# Supplementary Note: Sequential Substitutions in a Three-Helix Minibinder against a Head Decoration Protein

The target was the head decoration protein from Caulobacteraceae.

Target sequence: MSIITGEAEAAYEDFAEDFEDGVLTVPGEATSDGQGGWVPGAPVTHDCKALVTDYSDYRRISLGIPATDRQVLVLGGSLPAGVIPAKGHKITAPDPSNGGAMRTFDVIAKTGDPASALYKLQAS

Starting binder sequence: NAKETMVRINKKILKKMKKLKKAVVAQKFPKLSKGNKKEMLRLIKDFNKASEKFEKTDNPDAFVDAMELLHKMMAL

Modelled complex:
């Protein structure tokens, strides 16, 4: 129902403004080349709200997370409906380890609660 | 660095969380069911605990836990 949605949307947008601006890149569908091979389609980009965070040393050791990987949070409400980050996608966001310069990461995994719309990405 | 960014964002969200708690207590969300009001207040309490743990320990896992709790509140 839309009445509660209006209040929830305003609160969502207020919190979302504290996250950074990012871009999710989804690879295009492969198409046949007519010769038994394939060519990649054009990638599709989606603006989103994202935040490059980190893993604790304990978590890295316990789960075998490489030192080069970061945890990137993405607000699902900032993506179009049905667009869900996955392995093979790319996520571009400000890298705090490099003065906030935009960095494009490869999405290695989406972890955490599959019903959650806060996407927790292992990104390299 | 990522710690400084997480500290900055945590402080901003904590200020907004205080405003949200006051609004929920003052019944500024009349379409929020009694059950969802209780759940919202519980999530706010859990957020404050995770946020305090992050502030005391600099553990990025606690920051991520806090952000997940924030998102659950936003989904109510």
């Amino acid at each position: 129902m839309s009445i509660i949605t209006g209040e929830a949307e305003a609160a969502y947008e207020d919190f979302a403004e504290d996250f950074e601006d990012g871009v999710l890149t989804v690879p295009g569908e492969a198409t046949s080349d007519g010769q038994g091979g394939w060519v990649p389609g054009a990638p599709v980009t989606h603006d989103c709200k994202a935040l490059v965070t980190d893993y604790s040393d304990y978590r890295r050791i316990s789960l075998g997370i490489p030192a080069t990987d970061r945890q990137v949070l993405v607000l699902g409400g900032s993506l179009p409906a049905g667009v869900i980050p996955a392995k093979g996608h790319k996520i571009t966001a400000p890298d705090p380890s490099n003065g906030g310069a935009m960095r494009t990461f490869d999405v290695i995994a989406k972890t955490g609660d599959p019903a959650s719309a806060l996407y927790k990405l292992q990104a390299s | 660095n990522a710690k400084e960014t997480m500290v900055r964002i945590n402080k901003k969200i904590l200020k907004k969380m205080k405003k949200l708690k006051k609004a929920v207590v003052a019944q500024k969300f009349p379409k929020l069911s009694k059950g969802n009001k209780k759940e919202m207040l519980r999530l706010i309490k859990d957020f404050n605990k995770a946020s305090e743990k992050f502030e005391k320990t600099d553990n990025p896992d606690a920051f991520v836990d806090a952000m997940e709790l924030l998102h659950k509140m936003m989904a109510l």

Structures and binding outcomes alike were computed, not measured, so experiments could disagree with them.

## 1. I13Y, D61N and M67F

It was I13Y, D61N and M67F that were evaluated together, and the resulting binder was predicted to be much looser on the target than the starting design, which remained the best design so far. In that design, I13 on the binder's first helix lay against target residues F15 and D18. On the third helix, D61 formed a salt bridge with R59 and hydrogen bonds with S56, while M67 sat against F19 and L73. The candidate's modelled pose was too uncertain to compare contacts. One likely contributor was D61N, since asparagine has no charge to offer R59, but the three effects could not be separated.

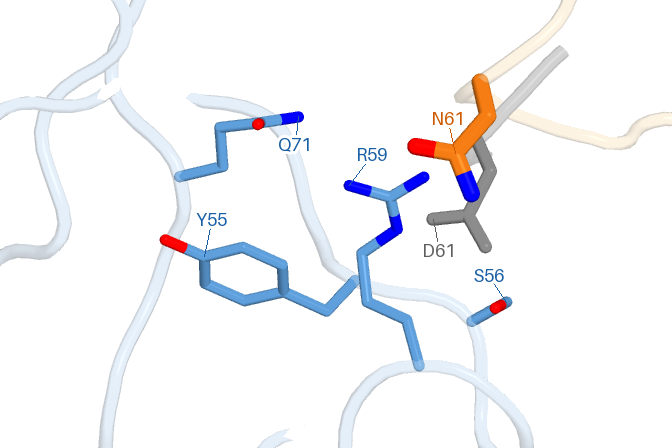
Close-up of D61N, with the old side chain in gray, the new one in orange and target residues Y55, S56, R59 and Q71 in blue. Throughout, dashed lines are the polar contacts of just the one model drawn; the text follows the consensus of the predictions, so the two can differ.

## 2. K12T, K16R and V64I

I'd call the combination of K12T, K16R and V64I a clear loser for binding the target, as far as the prediction goes, and it was not carried forward. K12 and K16, on the first helix, had both faced acidic target residues: K12 lay against D18, and K16 formed salt bridges with D14 and D18. T12 touched D14 instead, and R16 paired with E7 and D14 but gave up D18 and F15. On the third helix, I64 kept L73 and K120 but lost Q71. The whole pose also shifted. Losing the positive charge at position 12 probably hurt beside so acidic a surface, though no single substitution can be blamed.

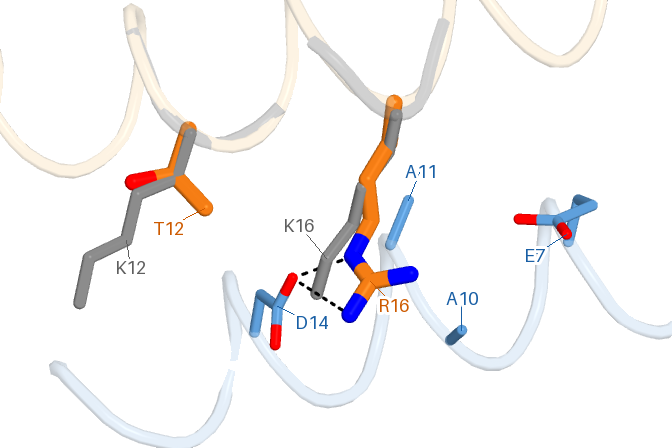
Close-up of K16R and K12T near target residues E7, A10, A11 and D14, with the old binder laid onto the new pose.

## 3. P60D

Computed for P60D: essentially unaltered binding to the target. The best design so far was therefore kept. P60, at the start of the contacts made by the third helix, had rested against D54, Y55 and S56. D60 touched T53 instead, and its side chain formed a hydrogen bond with the backbone of D54. The pose shifted, and R8 exchanged a salt bridge with E20 for one with D18. The new hydrogen bond may have offset the lost proline contacts.

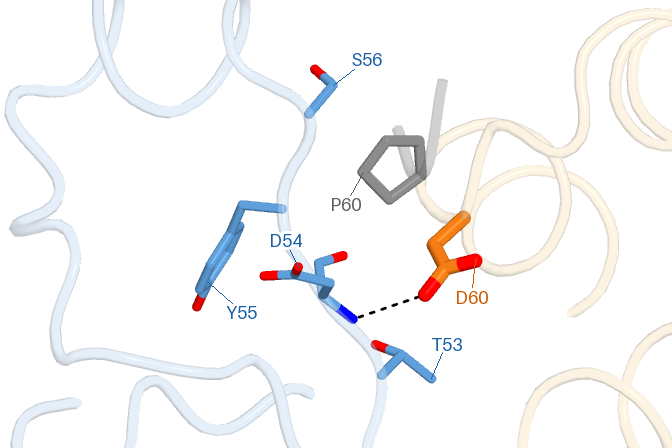
Close-up of P60D beside target residues T53, D54, Y55 and S56.

## 4. F29L, P60S and D61F

As for F29L, P60S and D61F, the binder ended up binding much worse by prediction, and the best design so far stood. F29, on the first helix, had lain against E7; P60 had covered D54, Y55 and S56; and D61 had held R59 and S56. No reliable pose emerged, so the new contacts are unknown. D61F replaced an acid with a nonpolar ring opposite the positively charged R59, a plausible source of trouble, although its share of the loss was not isolated.

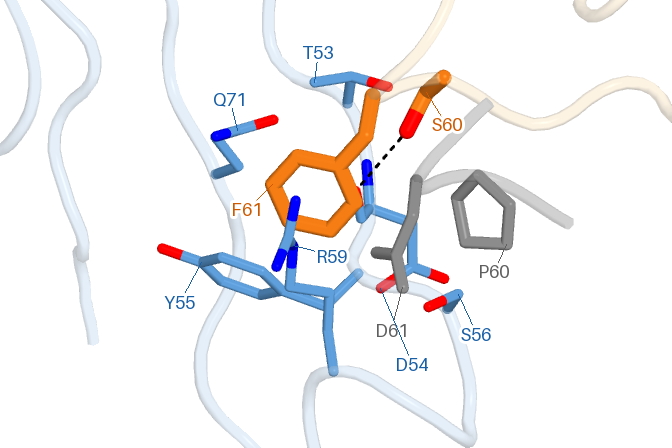
Close-up of D61F and P60S near target residues T53, D54, Y55, S56, R59 and Q71.

## 5. A2S, A23R and H71F

As far as binding the target goes, A2S, A23R and H71F together were predicted to be strongly beneficial, and all three were carried forward. At the start of the first helix, A2 had made only slight contact with R70 and P96; the side chain of S2 formed a hydrogen bond with the backbone of S97. Farther along that helix, A23 had no lasting target contact, whereas R23 formed a salt bridge with D14. On the third helix, H71 had touched A117 and L118; F71 kept both and added A11 and F15. The pose shifted too, bringing M6 against D54 and P96 and giving N10 a hydrogen bond with T53. Added charge pairing and aromatic contact probably helped, but the gain belongs to the set.

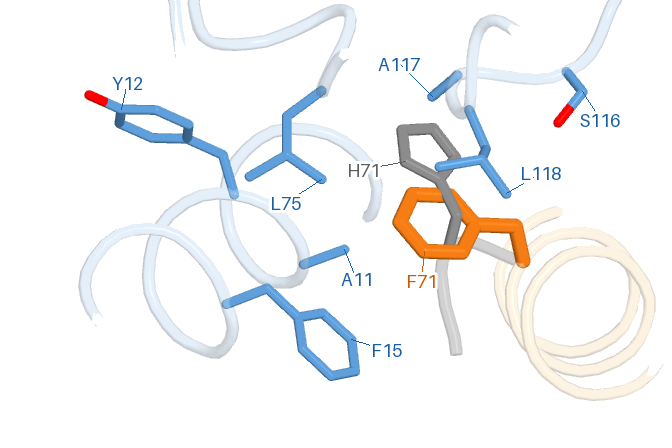
Close-up of H71F among target residues A11, Y12, F15, L75, S116, A117 and L118.

## 6. M6K

It was M6K that was evaluated next, and the resulting binder was predicted to be looser on the target than the best design so far, which was retained. M6, on the first helix, had lain against T53, D54 and P96. K6 instead formed a salt bridge with D57, while S2 lost its contacts with S97 and N10 lost its hydrogen bond with T53. The new charge pair apparently did not repay the loss of methionine's nonpolar contact.

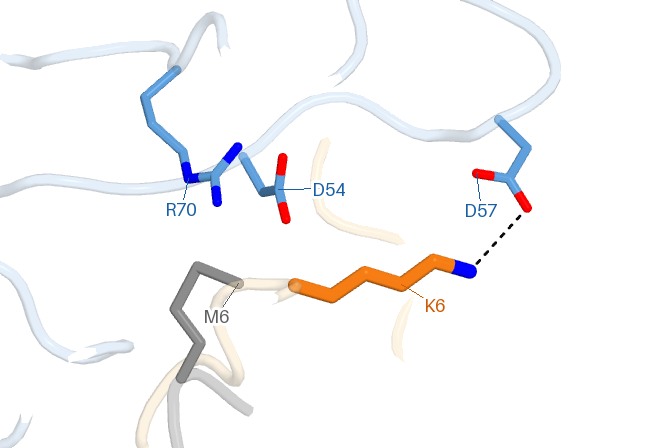
Close-up of M6K near target residues D54, D57 and R70, with the old binder laid onto the new pose.

## 7. L70T

I'd call L70T a loser for binding the target, again by prediction, and leucine was kept. Position 70, on the third helix, faced F15 both before and after the change. Nearby, however, L20 lost its contacts with D14 and F15, and R23 lost its salt bridge with D14, while K12 gained one with D18. Threonine is smaller and more polar than leucine, so it probably covered the F15 ring less well.

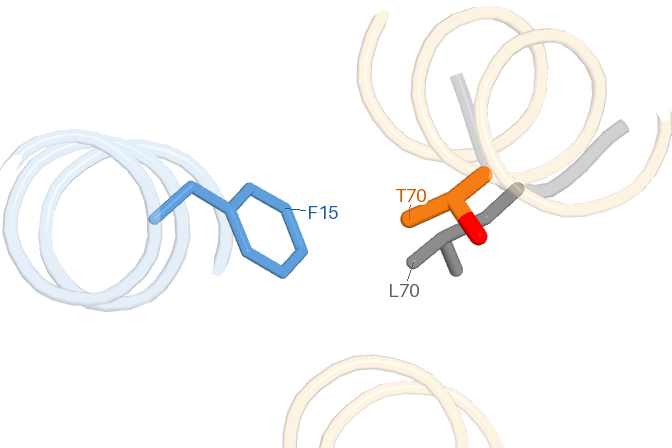
Close-up of L70T beside target residue F15.

## 8. D61S, E68I and L70R

Computed for D61S, E68I and L70R: much weaker binding to the target. None was carried forward. All three positions lie on the third helix. D61 had paired with R59 and bonded to S56; E68 had formed a salt bridge with K120 and a hydrogen bond with the backbone of D113; and L70 had rested against F15. The new pose was too uncertain to read. D61S and E68I removed two negative charges that had faced positive target residues, which may explain part of the loss.

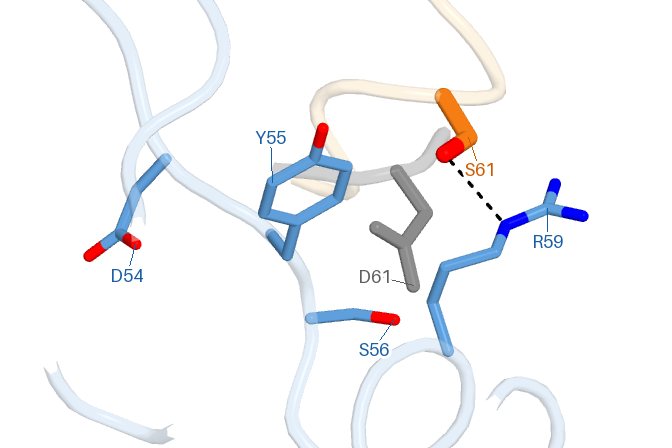
Close-up of D61S near target residues D54, Y55, S56 and R59.

## 9. M6F, K15R and Q27E

As for M6F, K15R and Q27E, the binder ended up binding worse by prediction, so the best design so far was unchanged. All three positions are on the first helix, but K15 and Q27 had no lasting target contact before or after substitution. F6 touched L51 and T53, giving up D54 and P96. The pose shifted, S2 moved from S97 to P96, and N10 lost its hydrogen bond with T53. The stiffer phenylalanine may have fitted this edge less well than flexible methionine, though the other two changes cannot be excluded.

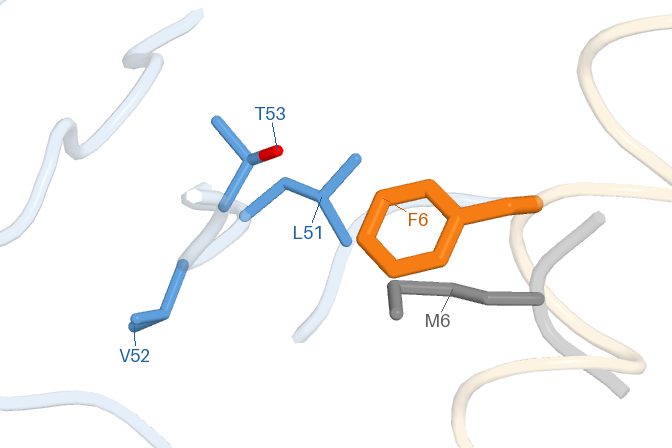
Close-up of M6F near target residues L51, V52 and T53, with the old binder laid onto the new pose.

## 10. M6A, K16G and F71V

As far as binding the target goes, M6A, K16G and F71V together were predicted to be severely detrimental, and none was retained. A6 lost methionine's side-chain contacts, although its backbone formed a hydrogen bond with D54. K16 had formed salt bridges with E17 and D18 and bonded to the backbone of D14; G16 had only slight contact with F15 and D18. On the third helix, F71 had touched A11, F15, A117 and L118, but V71 kept only A117. All three substitutions shortened the side chain, and the combined loss of contact probably weakened the fit.

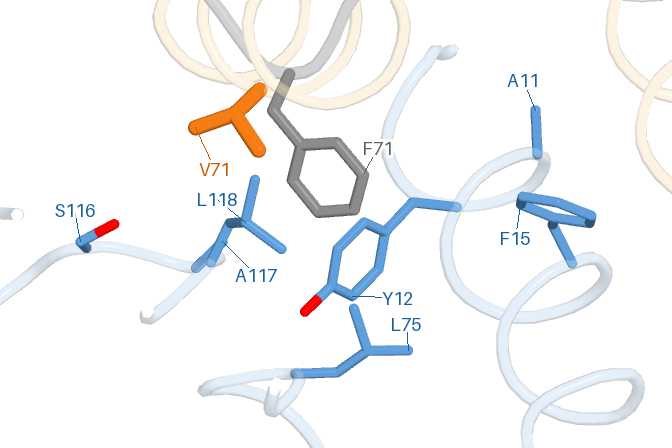
Close-up of F71V among target residues A11, Y12, F15, L75, S116, A117 and L118.

## 11. I13L

It was I13L that was evaluated, and the resulting binder was predicted to be looser on the target than the best design so far, which kept its isoleucine. I13, on the first helix, had lain against F15, D18 and L51; L13 retained the first two but lost L51. N10 also lost its hydrogen bond with T53, and R23 switched its salt bridge from D14 to E7. Since the two residues match in size and polarity, the difference probably lay in side-chain shape.

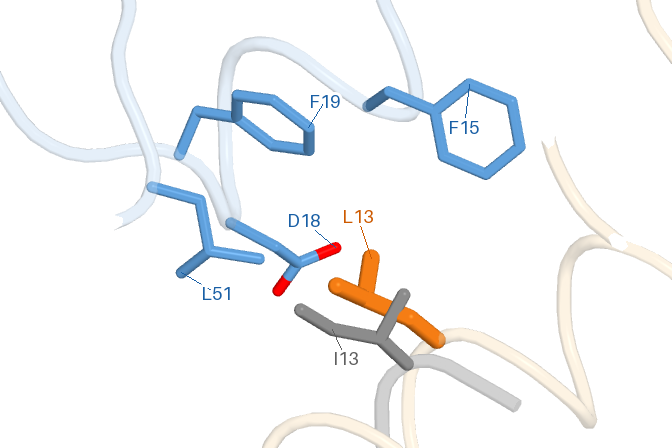
Close-up of I13L near target residues F15, D18, F19 and L51.

## 12. N36D

I'd call N36D a winner for binding the target, on the strength of the prediction, and it was carried forward. Position 36 is on the second helix and had no lasting target contact with either residue. Elsewhere, K12 gained a salt bridge with D18 and K16 gained contact with D14, while R23 lost its salt bridge with D14 and K28 lost one with E7. These mixed, distant changes do not explain the improvement.

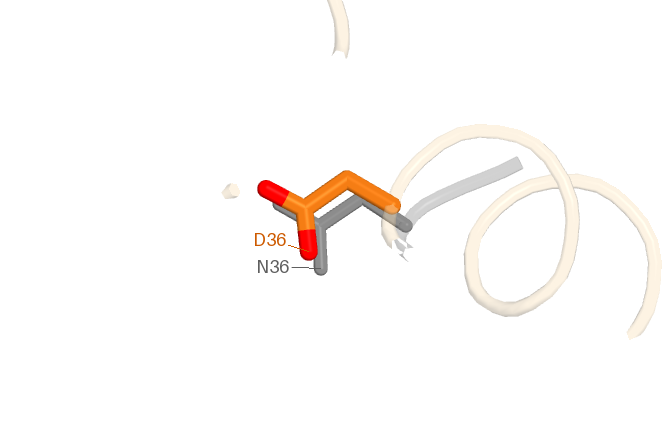
Close-up of N36D, with no target residue close enough to be drawn.

## 13. T5Q, E68K and A75I

Computed for T5Q, E68K and A75I: much weaker binding to the target. The best design so far, now including D36, was kept. On the first helix, T5 had only grazed P96, while Q5 touched both L51 and P96. On the third, I75 gained contact with A117, where A75 had none. E68, however, had formed a salt bridge with K120, and K68 placed a like charge close to it. That repulsion is a likely contributor, though the pose also shifted and M6 lost D54 and P96.

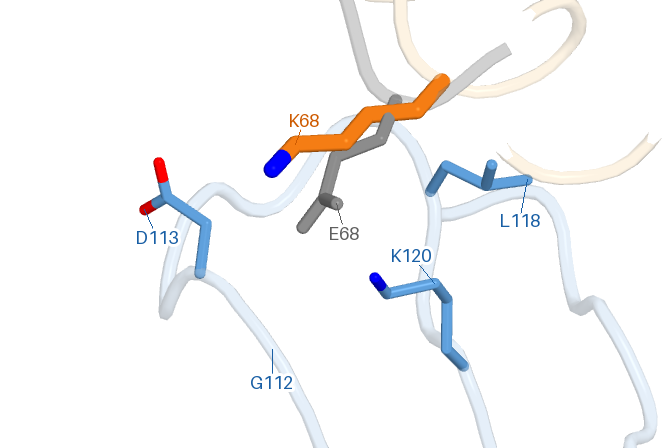
Close-up of E68K near target residues G112, D113, L118 and K120.

## 14. M6L, K12Y and R23Y

As for M6L, K12Y and R23Y, the binder ended up binding much worse by prediction, and no change was kept. All three lie on the first helix. L6 retained only slight contact with T53. K12 had formed a salt bridge with D18, and R23 had formed one with E7 while touching A8; neither tyrosine held a lasting target contact. The pose shifted as well. Removing two positive charges from an acidic surface probably hurt, but M6L may have contributed.

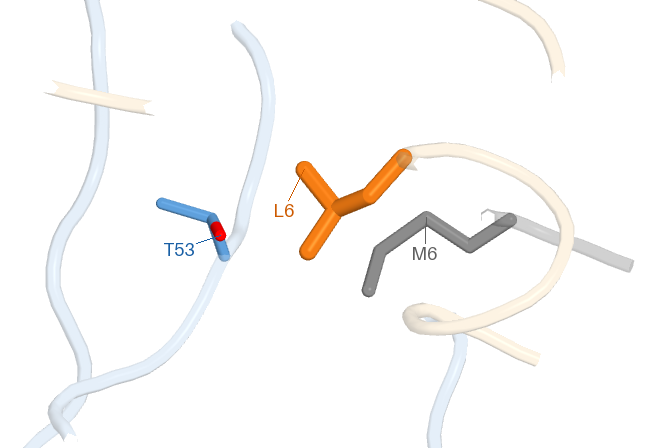
Close-up of M6L near target residue T53, with the old binder laid onto the new pose.

## 15. K3E, R23F and E68R

As far as binding the target goes, K3E, R23F and E68R together were predicted to be severely detrimental, and the best design so far remained in place. Near the start of the first helix, K3 had only grazed D54, and E3 made no lasting contact. F23 touched A8 and A11 but lost arginine's salt bridge with E7. On the third helix, R68 put a positive charge close to K120, where E68 had paired with it. D61 and D65 also lost their salt bridges with R59. The reversed charge at position 68 is a plausible cause, not an isolated one.

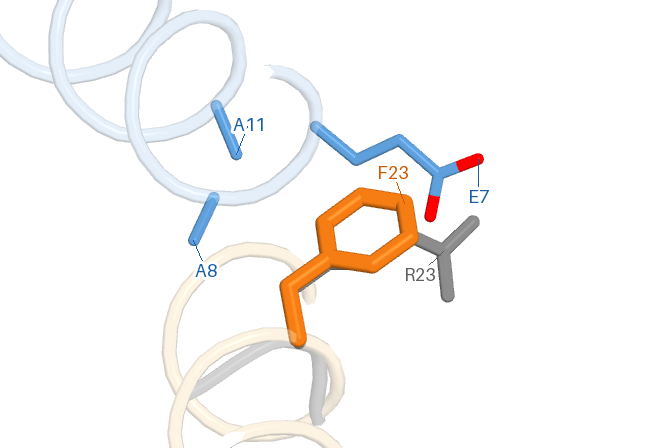
Close-up of R23F near target residues E7, A8 and A11.

## 16. D65Q

It was D65Q that was evaluated, and the resulting binder was predicted to be looser on the target than the best design so far, so aspartate stayed. D65, on the third helix, had formed a salt bridge with R59; Q65 had no lasting target contact. K12 also lost its salt bridge with D18, while R23 gained one with D14. Glutamine is polar but uncharged, so the lost attraction to R59 probably mattered.

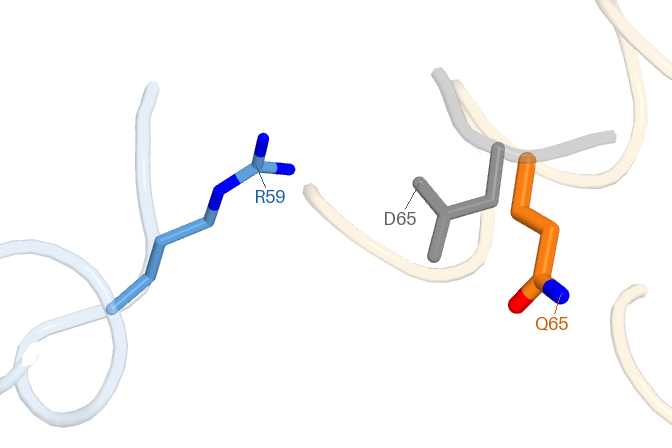
Close-up of D65Q near target residue R59.

## 17. M67H

I'd call M67H neutral for binding the target, by prediction, and methionine was kept. M67, on the third helix, had touched F15, F19, L73 and L118. H67 kept the first three and exchanged L118 for L51. Elsewhere, N10 lost its hydrogen bond with T53, while R23 gained a salt bridge with D14. Histidine's ring may have preserved enough contact with the nonpolar surface to offset the change.

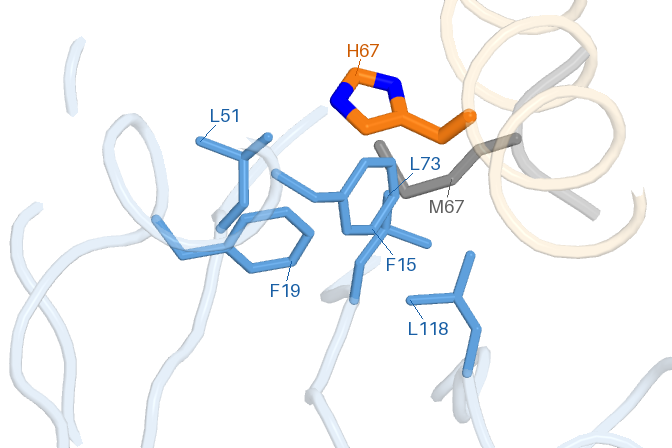
Close-up of M67H among target residues F15, F19, L51, L73 and L118.

## Overall best design and what the target favors

The overall best was the candidate from trial 12, carrying A2S, A23R, N36D and H71F. It was predicted to bind far better than the starting design.

Final binder sequence: NSKETMVRINKKILKKMKKLKKRVVAQKFPKLSKGDKKEMLRLIKDFNKASEKFEKTDNPDAFVDAMELLFKMMAL

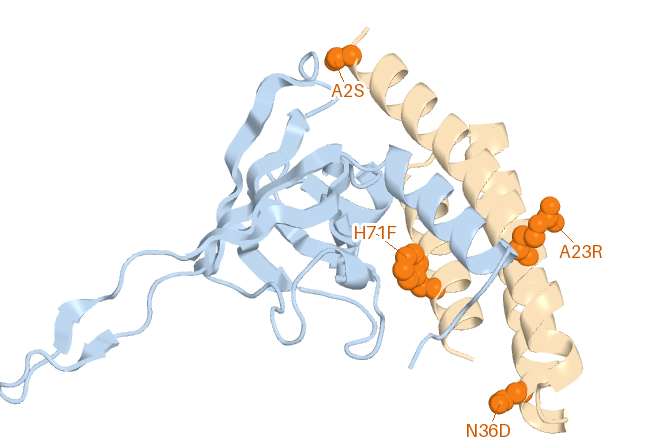
The whole final complex, with the target in pale blue, the binder in pale orange and the side chains that differ from the start as orange spheres.

The predictions favor a binder whose charges oppose the target's. On the first helix, lysines at 12 and 16 and arginine at 23 suit the acidic stretch around E7, D14 and D18; their replacements all lost, though always in combinations. On the third helix, acids at 61, 65 and 68 suit R59 and K120. Only D65Q tested one of these alone, but every combination that removed the acid at 61 or 68 fared much worse.

Between these charges, the target favors well-fitted nonpolar side chains: methionine at 6 beside T53, D54 and P96, isoleucine at 13 and leucine at 70 against F15, and phenylalanine at 71 across F15, A117 and L118. M6K, I13L and L70T each lost alone; the case for F71 rests on combinations. Serine at 2, which can bond to the backbone of S97, also arrived as part of a set.

Positions 60 and 67 looked more tolerant, since P60D and M67H were neutral. The benefit of aspartate at 36 remains unexplained by contacts. What the predictions advise against is positive charge facing K120, loss of the acids facing R59, and trimmed or polar side chains where the binder covers F15.